The target is thymidylate synthase ThyX.

Target sequence: MEIEVIRKSSWIDVCNAARFTRRMPPINHEPSNKFKEQIIRAEHSPLRELRFEVKIMDVPYWVMGHFVRHVHAQPYVSTSRPDVTKSGLDRNEMKQGEEVNLMLSLNAQELINISKVRLCTNASKETRKVWNGVISKLADIEPILAKYCVPSCLYRGFCPEIKSCHYEKSREFETRRHDYIYKTNKGEQ

Starting minibinder: MSNRKLKTKEEYLAAIRSAKSLKELFAISRQMMKNRGKFSHADLMEIGDVNHRPSFEQLDRER

Modelled complex:
């Protein structure tokens, strides 16, 4: 399995969307890290102008099925098998464990939203592993954004589900929540 | 005031917004965990969104 994350727009695009709503002229320079932190934490709509392509090669079909349910991510799927049509297989006969290639076209807000759901302990181990790999690649190019791509309980400080799992009561959770707050607060200073 | 037993959504929101230390913020979160069943999903989401948001430049880093 191989994962690639490509940024398709810029923080200049984000900043200029925000400036447009305030009737301010556009800029041509990278905005500050403080601006990036503020807009990410506030989940302001101009953040959606930061666009990405996420490519996940040779992923189990059933795992791909989890990611295509996110309505704000545009999926594109192909078989990882050469010449599937010549083998007589059709898509209706594809086994759930057969591997496919997935590309997601999505924005920064959707990267955060998918992370809230798919990094959760209630997600399958395989799905968490894949999405953790995506966020690891994202961190190479967008380390500020990647800090906020965490499961919902770490993001919020507690599980928002009425029936929560026991993870929020664990020693690991307390450590990770402390690290999350430190990392997301320290970045502004 | 930081040791007050919080009951309503509005009390939780006010406490989170006024928190000045990580110890205080975590105490509010632990109280929310114990009282989860008293709130709707929408209320839990709203409280959690504020618990993420920045009063953080003032937070104490002590453990």
């Amino acid at each position: 399995m191989e994962i690639e994350v490509i940024r398709k727009s810029s923080w200049i695009d984000v900043c200029n969307a925000a400036r447009f709503t305030r009737r301010m002229p556009p800029i041509n320079h990278e905005p500050s890290n403080k601006f990036k932190e503020q807009i990410i934490r506030a989940e302001h709509s101009p953040l959606r102008e930061l666009r990405f392509e996420v490519k996940i090669m040779d992923v189990p079909y059933w795992v791909m099925g989890h990611f295509v349910r996110h309505v704000h991510a545009q999926p594109y799927v192909s078989t990882s098998r050469p010449d599937v049509t010549k083998s007589g297989l059709d898509r209706n006969e594809m086994k759930q464990g057969e591997e496919v290639n997935l590309m997601l076209s999505l924005n920064a807000q959707e990267l955060i939203n998918i992370s809230k759901v798919r990094l959760c302990t209630n997600a399958s181990k395989e799905t968490r592993k894949v999405w953790n790999g995506v966020i690891s690649k994202l961190a190479d190019i967008e380390p500020i954004l990647a800090k906020y791509c965490v499961p919902s309980c770490l993001y919020r400080g507690f599980c928002p589900e009425i029936k929560s799992c026991h993870y929020e009561k664990s020693r690991e959770f307390e450590t990770r929540r402390h690290d999350y707050i430190y990392k997301t607060n320290k970045g502004e200073q | 005031m930081s040791n007050r037993k919080l009951k309503t959504k509005e009390e939780y929101l006010a406490a989170i917004r006024s928190a000045k230390s990580l110890k205080e913020l975590f105490a509010i979160s632990r109280q929310m965990m114990k009282n989860r069943g008293k709130f709707s999903h929408a209320d839990l989401m709203e409280i959690g969104d504020v618990n993420h948001r920045p009063s953080f430049e003032q937070l104490d880093r002590e453990r």

All structures and outcomes described here are a structural model's predictions, plausible but untested by experiment.

Round 1 makes S55D in binder helix 3, and the modelled interface improves. Neither serine nor aspartate holds a steady contact with the target, and binder H52 loses its packing against target Y148, so the contacts do not explain the gain. S55D enters the working design.

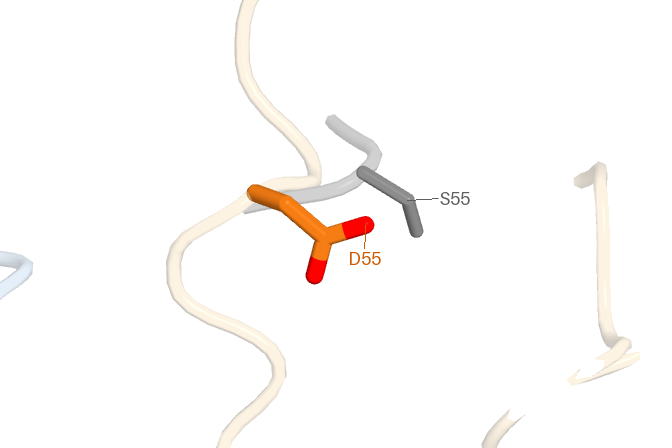
S55D, with the old side chain gray and the new one orange; target residues, blue in the close-ups, are too distant to appear here. Here and below, any dashes link polar atoms that lie close in one sampled model; the description keeps to bonds found in a majority of the models.

Round 2 tries M33R in helix 2, which is predicted to destabilize the complex severely. Methionine lies against target F158, E168 and F173. Arginine keeps these neighbours, adding hydrogen bonds to the target backbone and a salt bridge to E174, while binder F26 and R36 lose some packing. The new bonds probably cannot repay the cost of putting a charge beside two aromatic rings. M33 stays.

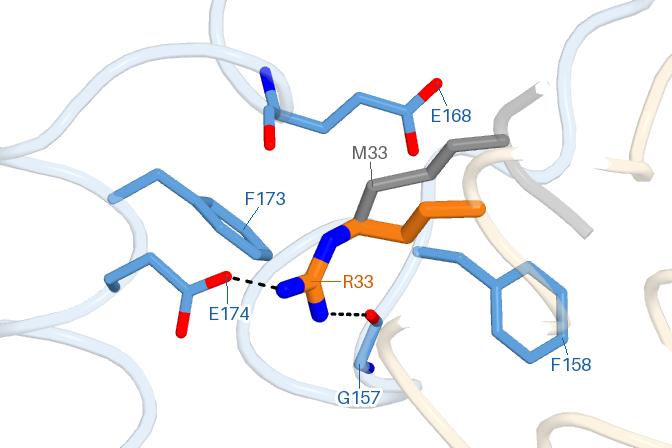
M33R among target G157, F158, E168, F173 and E174.

With H52F in round 3, the modelled interface deteriorates sharply. This helix 3 histidine rests on target Y155 and Y180 and hydrogen-bonds to the latter. Phenylalanine touches both and also reaches target R41, but cannot form the bond, suggesting that the ring's polar atoms matter.

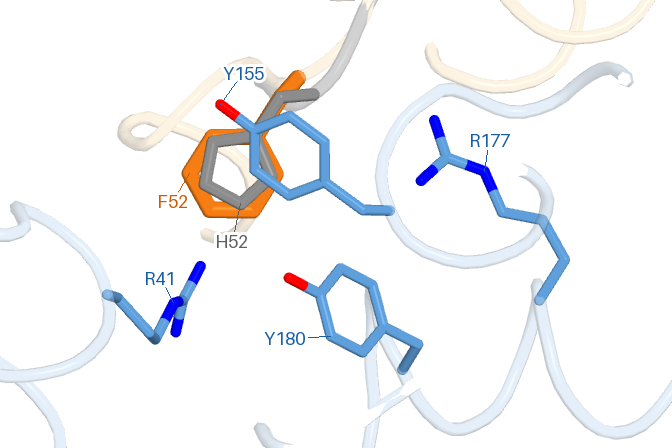
H52F beside target R41, Y155, R177 and Y180.

Round 4, N51E/H52L, is predicted to weaken binding greatly. In the working design, binder N51 hydrogen-bonds to the backbone of target R156 and, through its own backbone, to R177. Leucine cannot supply the histidine's polar bond, but the variant cannot be placed reliably, so its contacts and each edit's share of the loss are unknown.

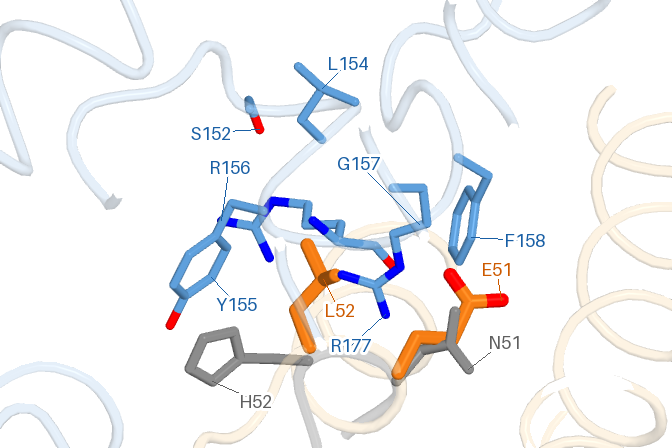
N51E/H52L laid onto the working design's pose, near target Y155, R156 and R177.

Round 5 brings G48W/H52Y and is predicted to destabilize the complex badly. Binder G48 only grazes target R156 and F158. Tryptophan may crowd that spot, and tyrosine may be too long for the histidine's site, but the binding arrangement is again too uncertain to tell. The working design still carries only S55D.

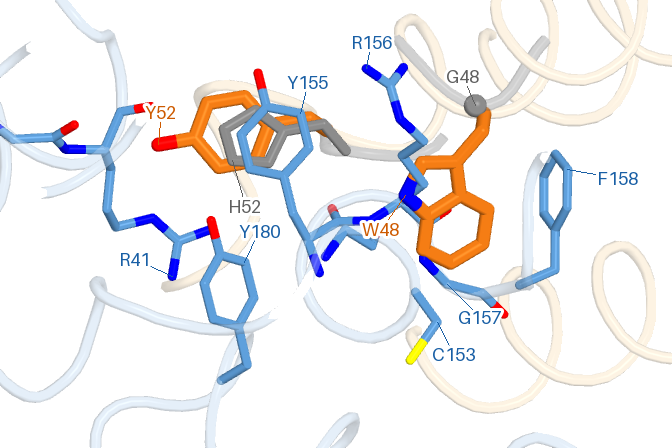
G48W/H52Y laid onto the working design's pose, near target Y155, R156, F158 and Y180.

In round 6, P54A is predicted to stabilize the complex. Proline leans on target R41, whereas alanine has no lasting contact. The binder shifts, however: its D55 now forms a salt bridge with target R177 and touches I181, while its F26 moves from target R177 and H178 to Y182. Removing a proline may let helix 3 settle more favorably. P54A is carried forward.

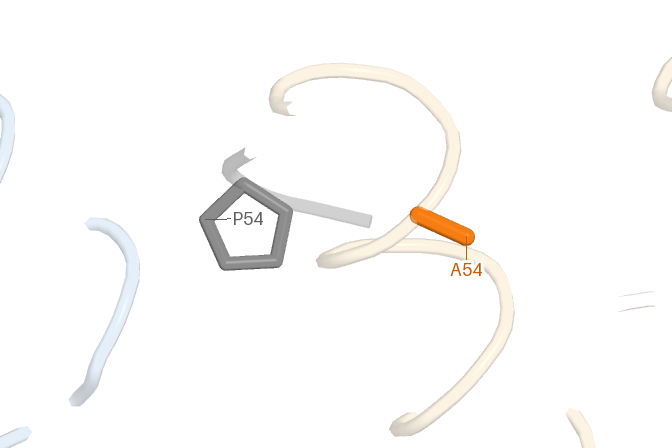
P54A with the old binder laid onto the new pose and no target residue near enough to draw.

Round 7 pairs S29A/F56L, and the modelled interface deteriorates steeply. Binder position 29 makes only glancing contact before and after. Binder F56 spans target R41, Y148, Y180 and I181, of which leucine keeps only R41, adding a hydrogen bond from its backbone. The lost packing is a likely cause, though this round alone cannot separate the edits.

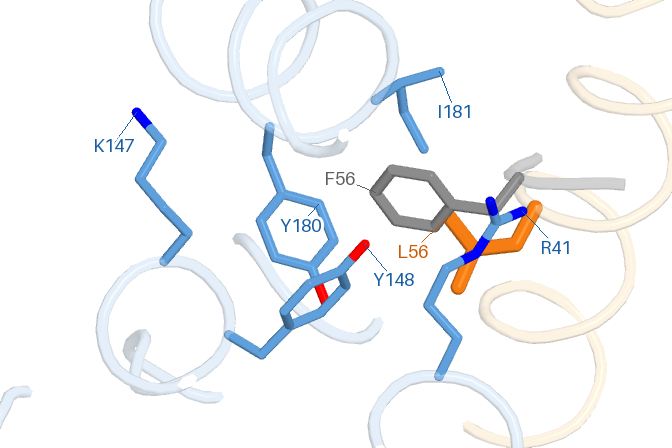
F56L, from S29A/F56L, with target R41, Y148, Y180 and I181.

S29D/R36A, in round 8, is predicted to weaken binding. Aspartate gains a salt bridge to target R177 and contact with G157. Alanine, further along helix 2, gives up the arginine's salt bridge to target E168 and its hydrogen bonds to the backbone of C159 and E161. Losing that anchor plausibly outweighs the new charge pair.

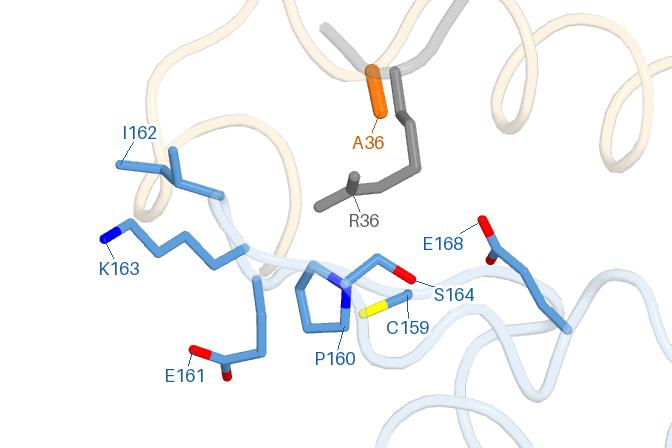
R36A facing target C159, E161, S164 and E168.

Round 9 tests F26M, which is predicted to destabilize the complex. The helix 2 phenylalanine covers target I181 and Y182, while methionine finds no steady partner. A flexible chain seems a poor substitute for a broad, rigid ring on this hydrophobic surface.

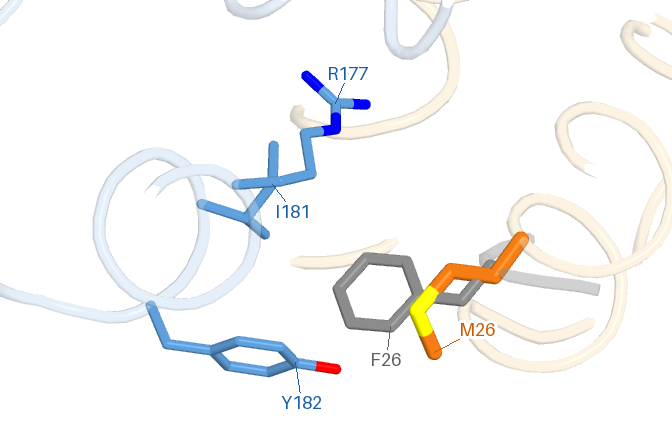
F26M near target R177, I181 and Y182.

Round 10 makes F56L alone, and binding is predicted to weaken greatly. Leucine again retains target R41 and loses Y148, Y180 and I181. This edit is thus enough for a large loss without S29A, probably because leucine lacks the reach and flat face to meet the tyrosines.

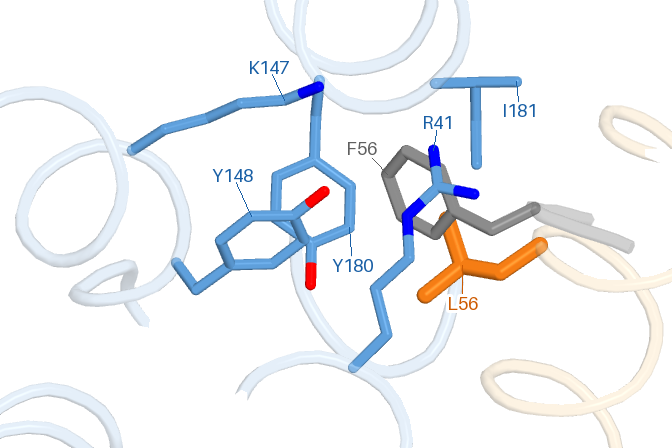
F56L alone, with target R41, Y148, Y180 and I181.

Round 11 repeats H52F in the shifted pose, where it is predicted to destabilize the complex strongly. Histidine now hydrogen-bonds to the backbone of target Y155. Phenylalanine preserves the packing with target Y148 and Y155 and adds R41, but loses that bond. Both poses point to a need for a polar ring here.

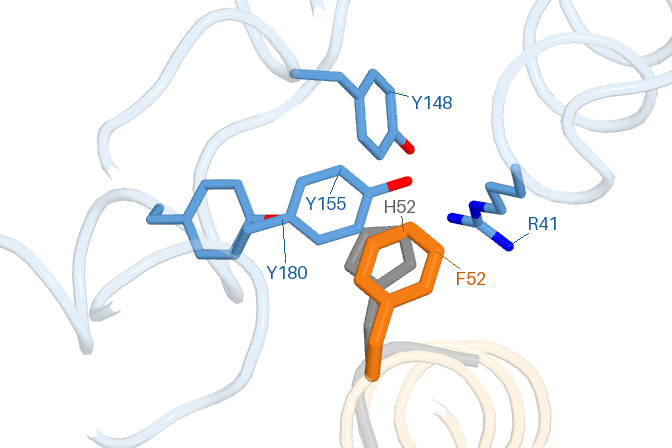
H52F among target R41, Y148, Y155 and Y180.

Under L22D in round 12, the modelled interface deteriorates drastically. This helix 2 leucine sits against target I181 and Y182. Aspartate trades that packing for a hydrogen bond to Y182, and neighbouring binder F26 loses both residues as well. A charge apparently disrupts the whole hydrophobic cluster.

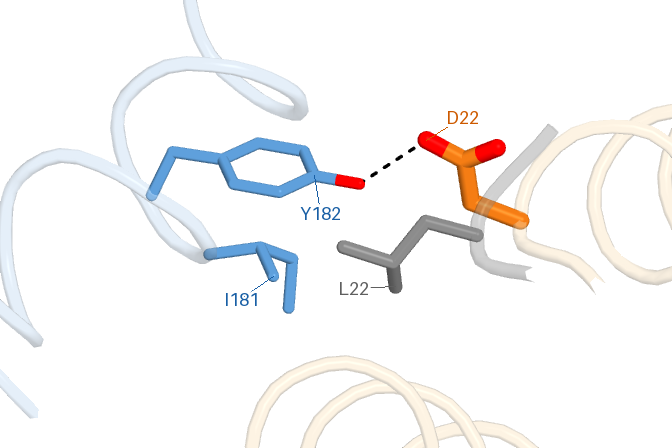
L22D beside target I181 and Y182.

Round 13 combines L22R/F56Y and is predicted to weaken binding severely. Arginine keeps target Y182 but loses I181, and tyrosine touches only target R41. Its added hydroxyl may not fit where phenylalanine sat, but either edit could account for the result.

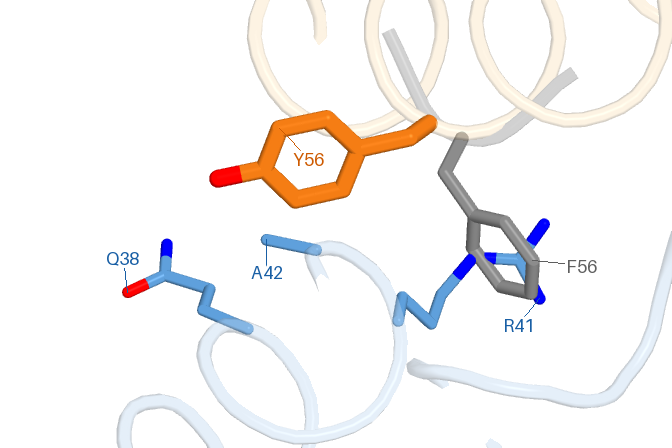
F56Y with the old binder laid onto the new pose, near target Q38, R41 and A42.

In round 14, D55W/F56L is predicted to destabilize the complex greatly. Tryptophan lies along target R177 and I181 without the aspartate's salt bridge, and leucine again holds only target R41. Since F56L is so costly alone, the tryptophan's effect is unclear.

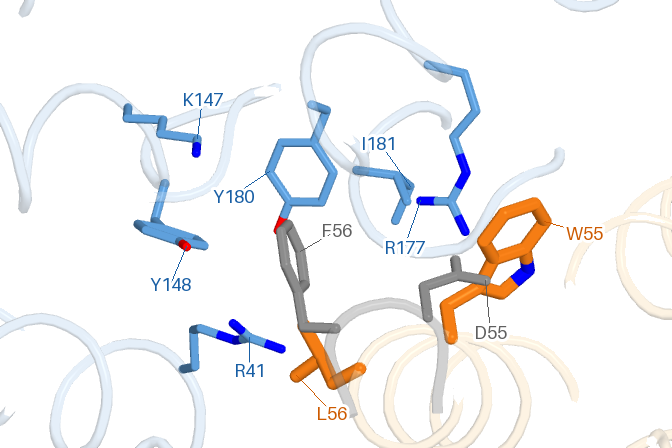
D55W/F56L with target R41, Y148, R177, Y180 and I181.

Round 15 tries D55W/R63Y, and the modelled interface deteriorates sharply. The binder's terminal position 63 only brushes the target with either side chain. Tryptophan keeps target I181 but forfeits the salt bridge to R177, and binder L22 and F26 both lose hold of I181. That makes D55W the likelier cause, although it is not isolated.

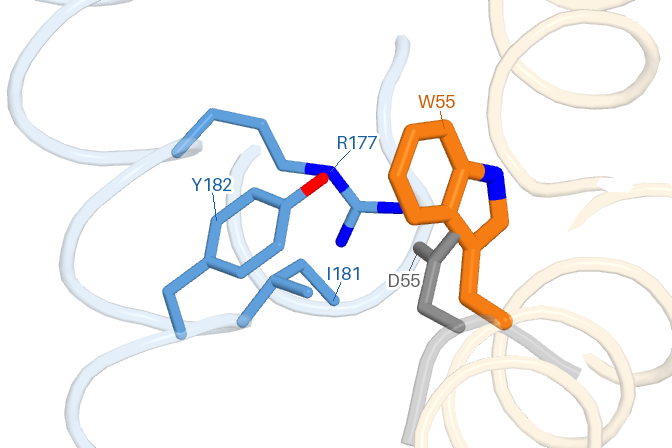
D55W beside target R177, I181 and Y182.

F56M, in round 16, is predicted to weaken binding, though less than F56L. Methionine also keeps only target R41, and binder L59 comes away from target I181 and Y182. The contacts do not clearly explain the milder loss. The working design remains P54A/S55D.

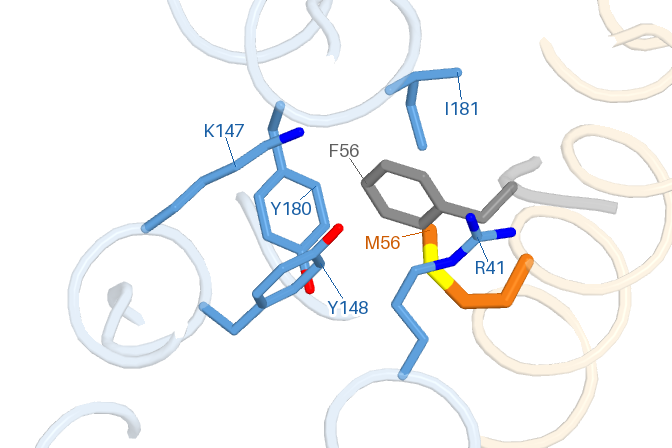
F56M with target R41, Y148, Y180 and I181.

Round 17 introduces R36K/M45Q, which is predicted to strengthen binding. Lysine preserves the bonds to the backbone of target C159 and E161 and the salt bridge to E168, and adds a hydrogen bond to S164. Glutamine, in helix 3, still rests on target R156 and P160, although the backbone hydrogen bond to R156 goes. Elsewhere, binder F26 and S29 engage target R177, and binder R30 pairs with target E174. Helix 2 may be better seated, but neither edit can take sole credit. Both join the working design.

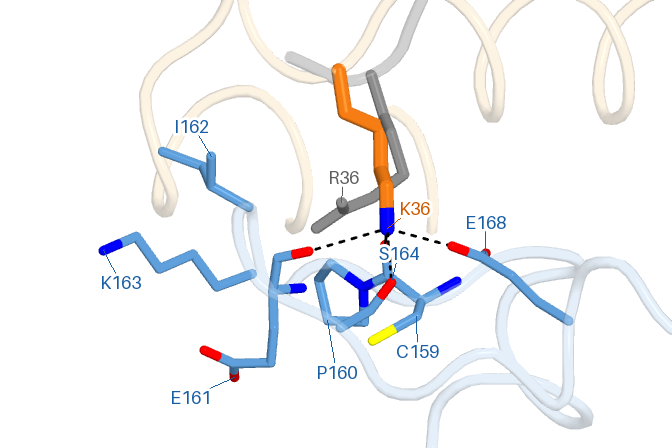
R36K facing target C159, E161, S164 and E168.

Round 18 makes S29E and leaves predicted binding essentially unchanged. The serine's hydrogen bond to target R177 becomes a salt bridge, with added packing against G157. Meanwhile binder F26 loses target R177 and binder R30 loses target E174, so gains and losses may cancel. S29 stays.

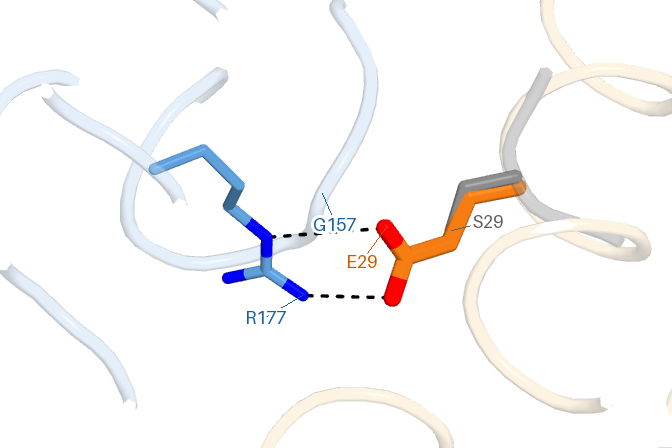
S29E next to target G157 and R177.

The best design is that of round 17, carrying R36K/M45Q/P54A/S55D. Its interface is modelled with confidence, and it is predicted to bind far better than the start.

Final sequence: MSNRKLKTKEEYLAAIRSAKSLKELFAISRQMMKNKGKFSHADLQEIGDVNHRADFEQLDRER

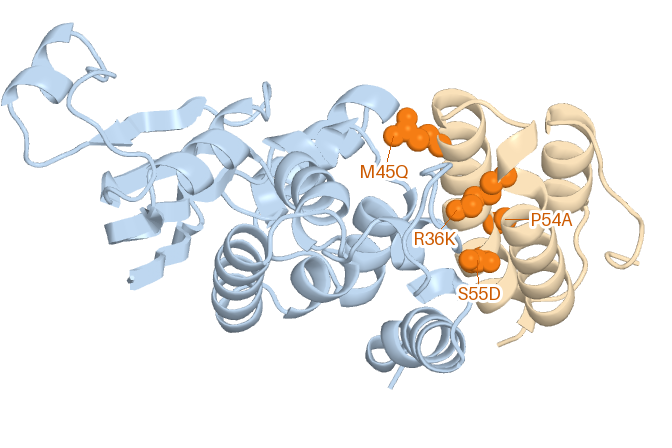
The whole final complex, with the target pale blue, the binder pale orange and the side chains of R36K/M45Q/P54A/S55D as orange spheres.

Against ThyX, the predictions favor hydrophobic cover over two patches. At one, binder L22, F26 and L59 gather around target I181 and Y182, while binder F56 spans target R41, Y148, Y180 and I181. Phenylalanine is preferred at both 26 and 56. At the other, binder M32, M33, L44 and I47 surround target F158.

Around these patches, the predictions favor well-placed polar groups on the binder: histidine at 52 to hydrogen-bond near target Y155, a positive side chain at 36 to hold the target's C159–S164 loop and E168, and aspartates at 49 and 55 opposite target R156 and R177. Alanine is preferred to proline at 54, even without a contact of its own. The edits to avoid are those that put a charge at binder position 22 or 33, replace the rings at 26 or 56 with aliphatic chains, or remove hydrogen bonding at 52. In these models, an extra salt bridge is no assurance of a better interface, especially when existing packing is lost with it.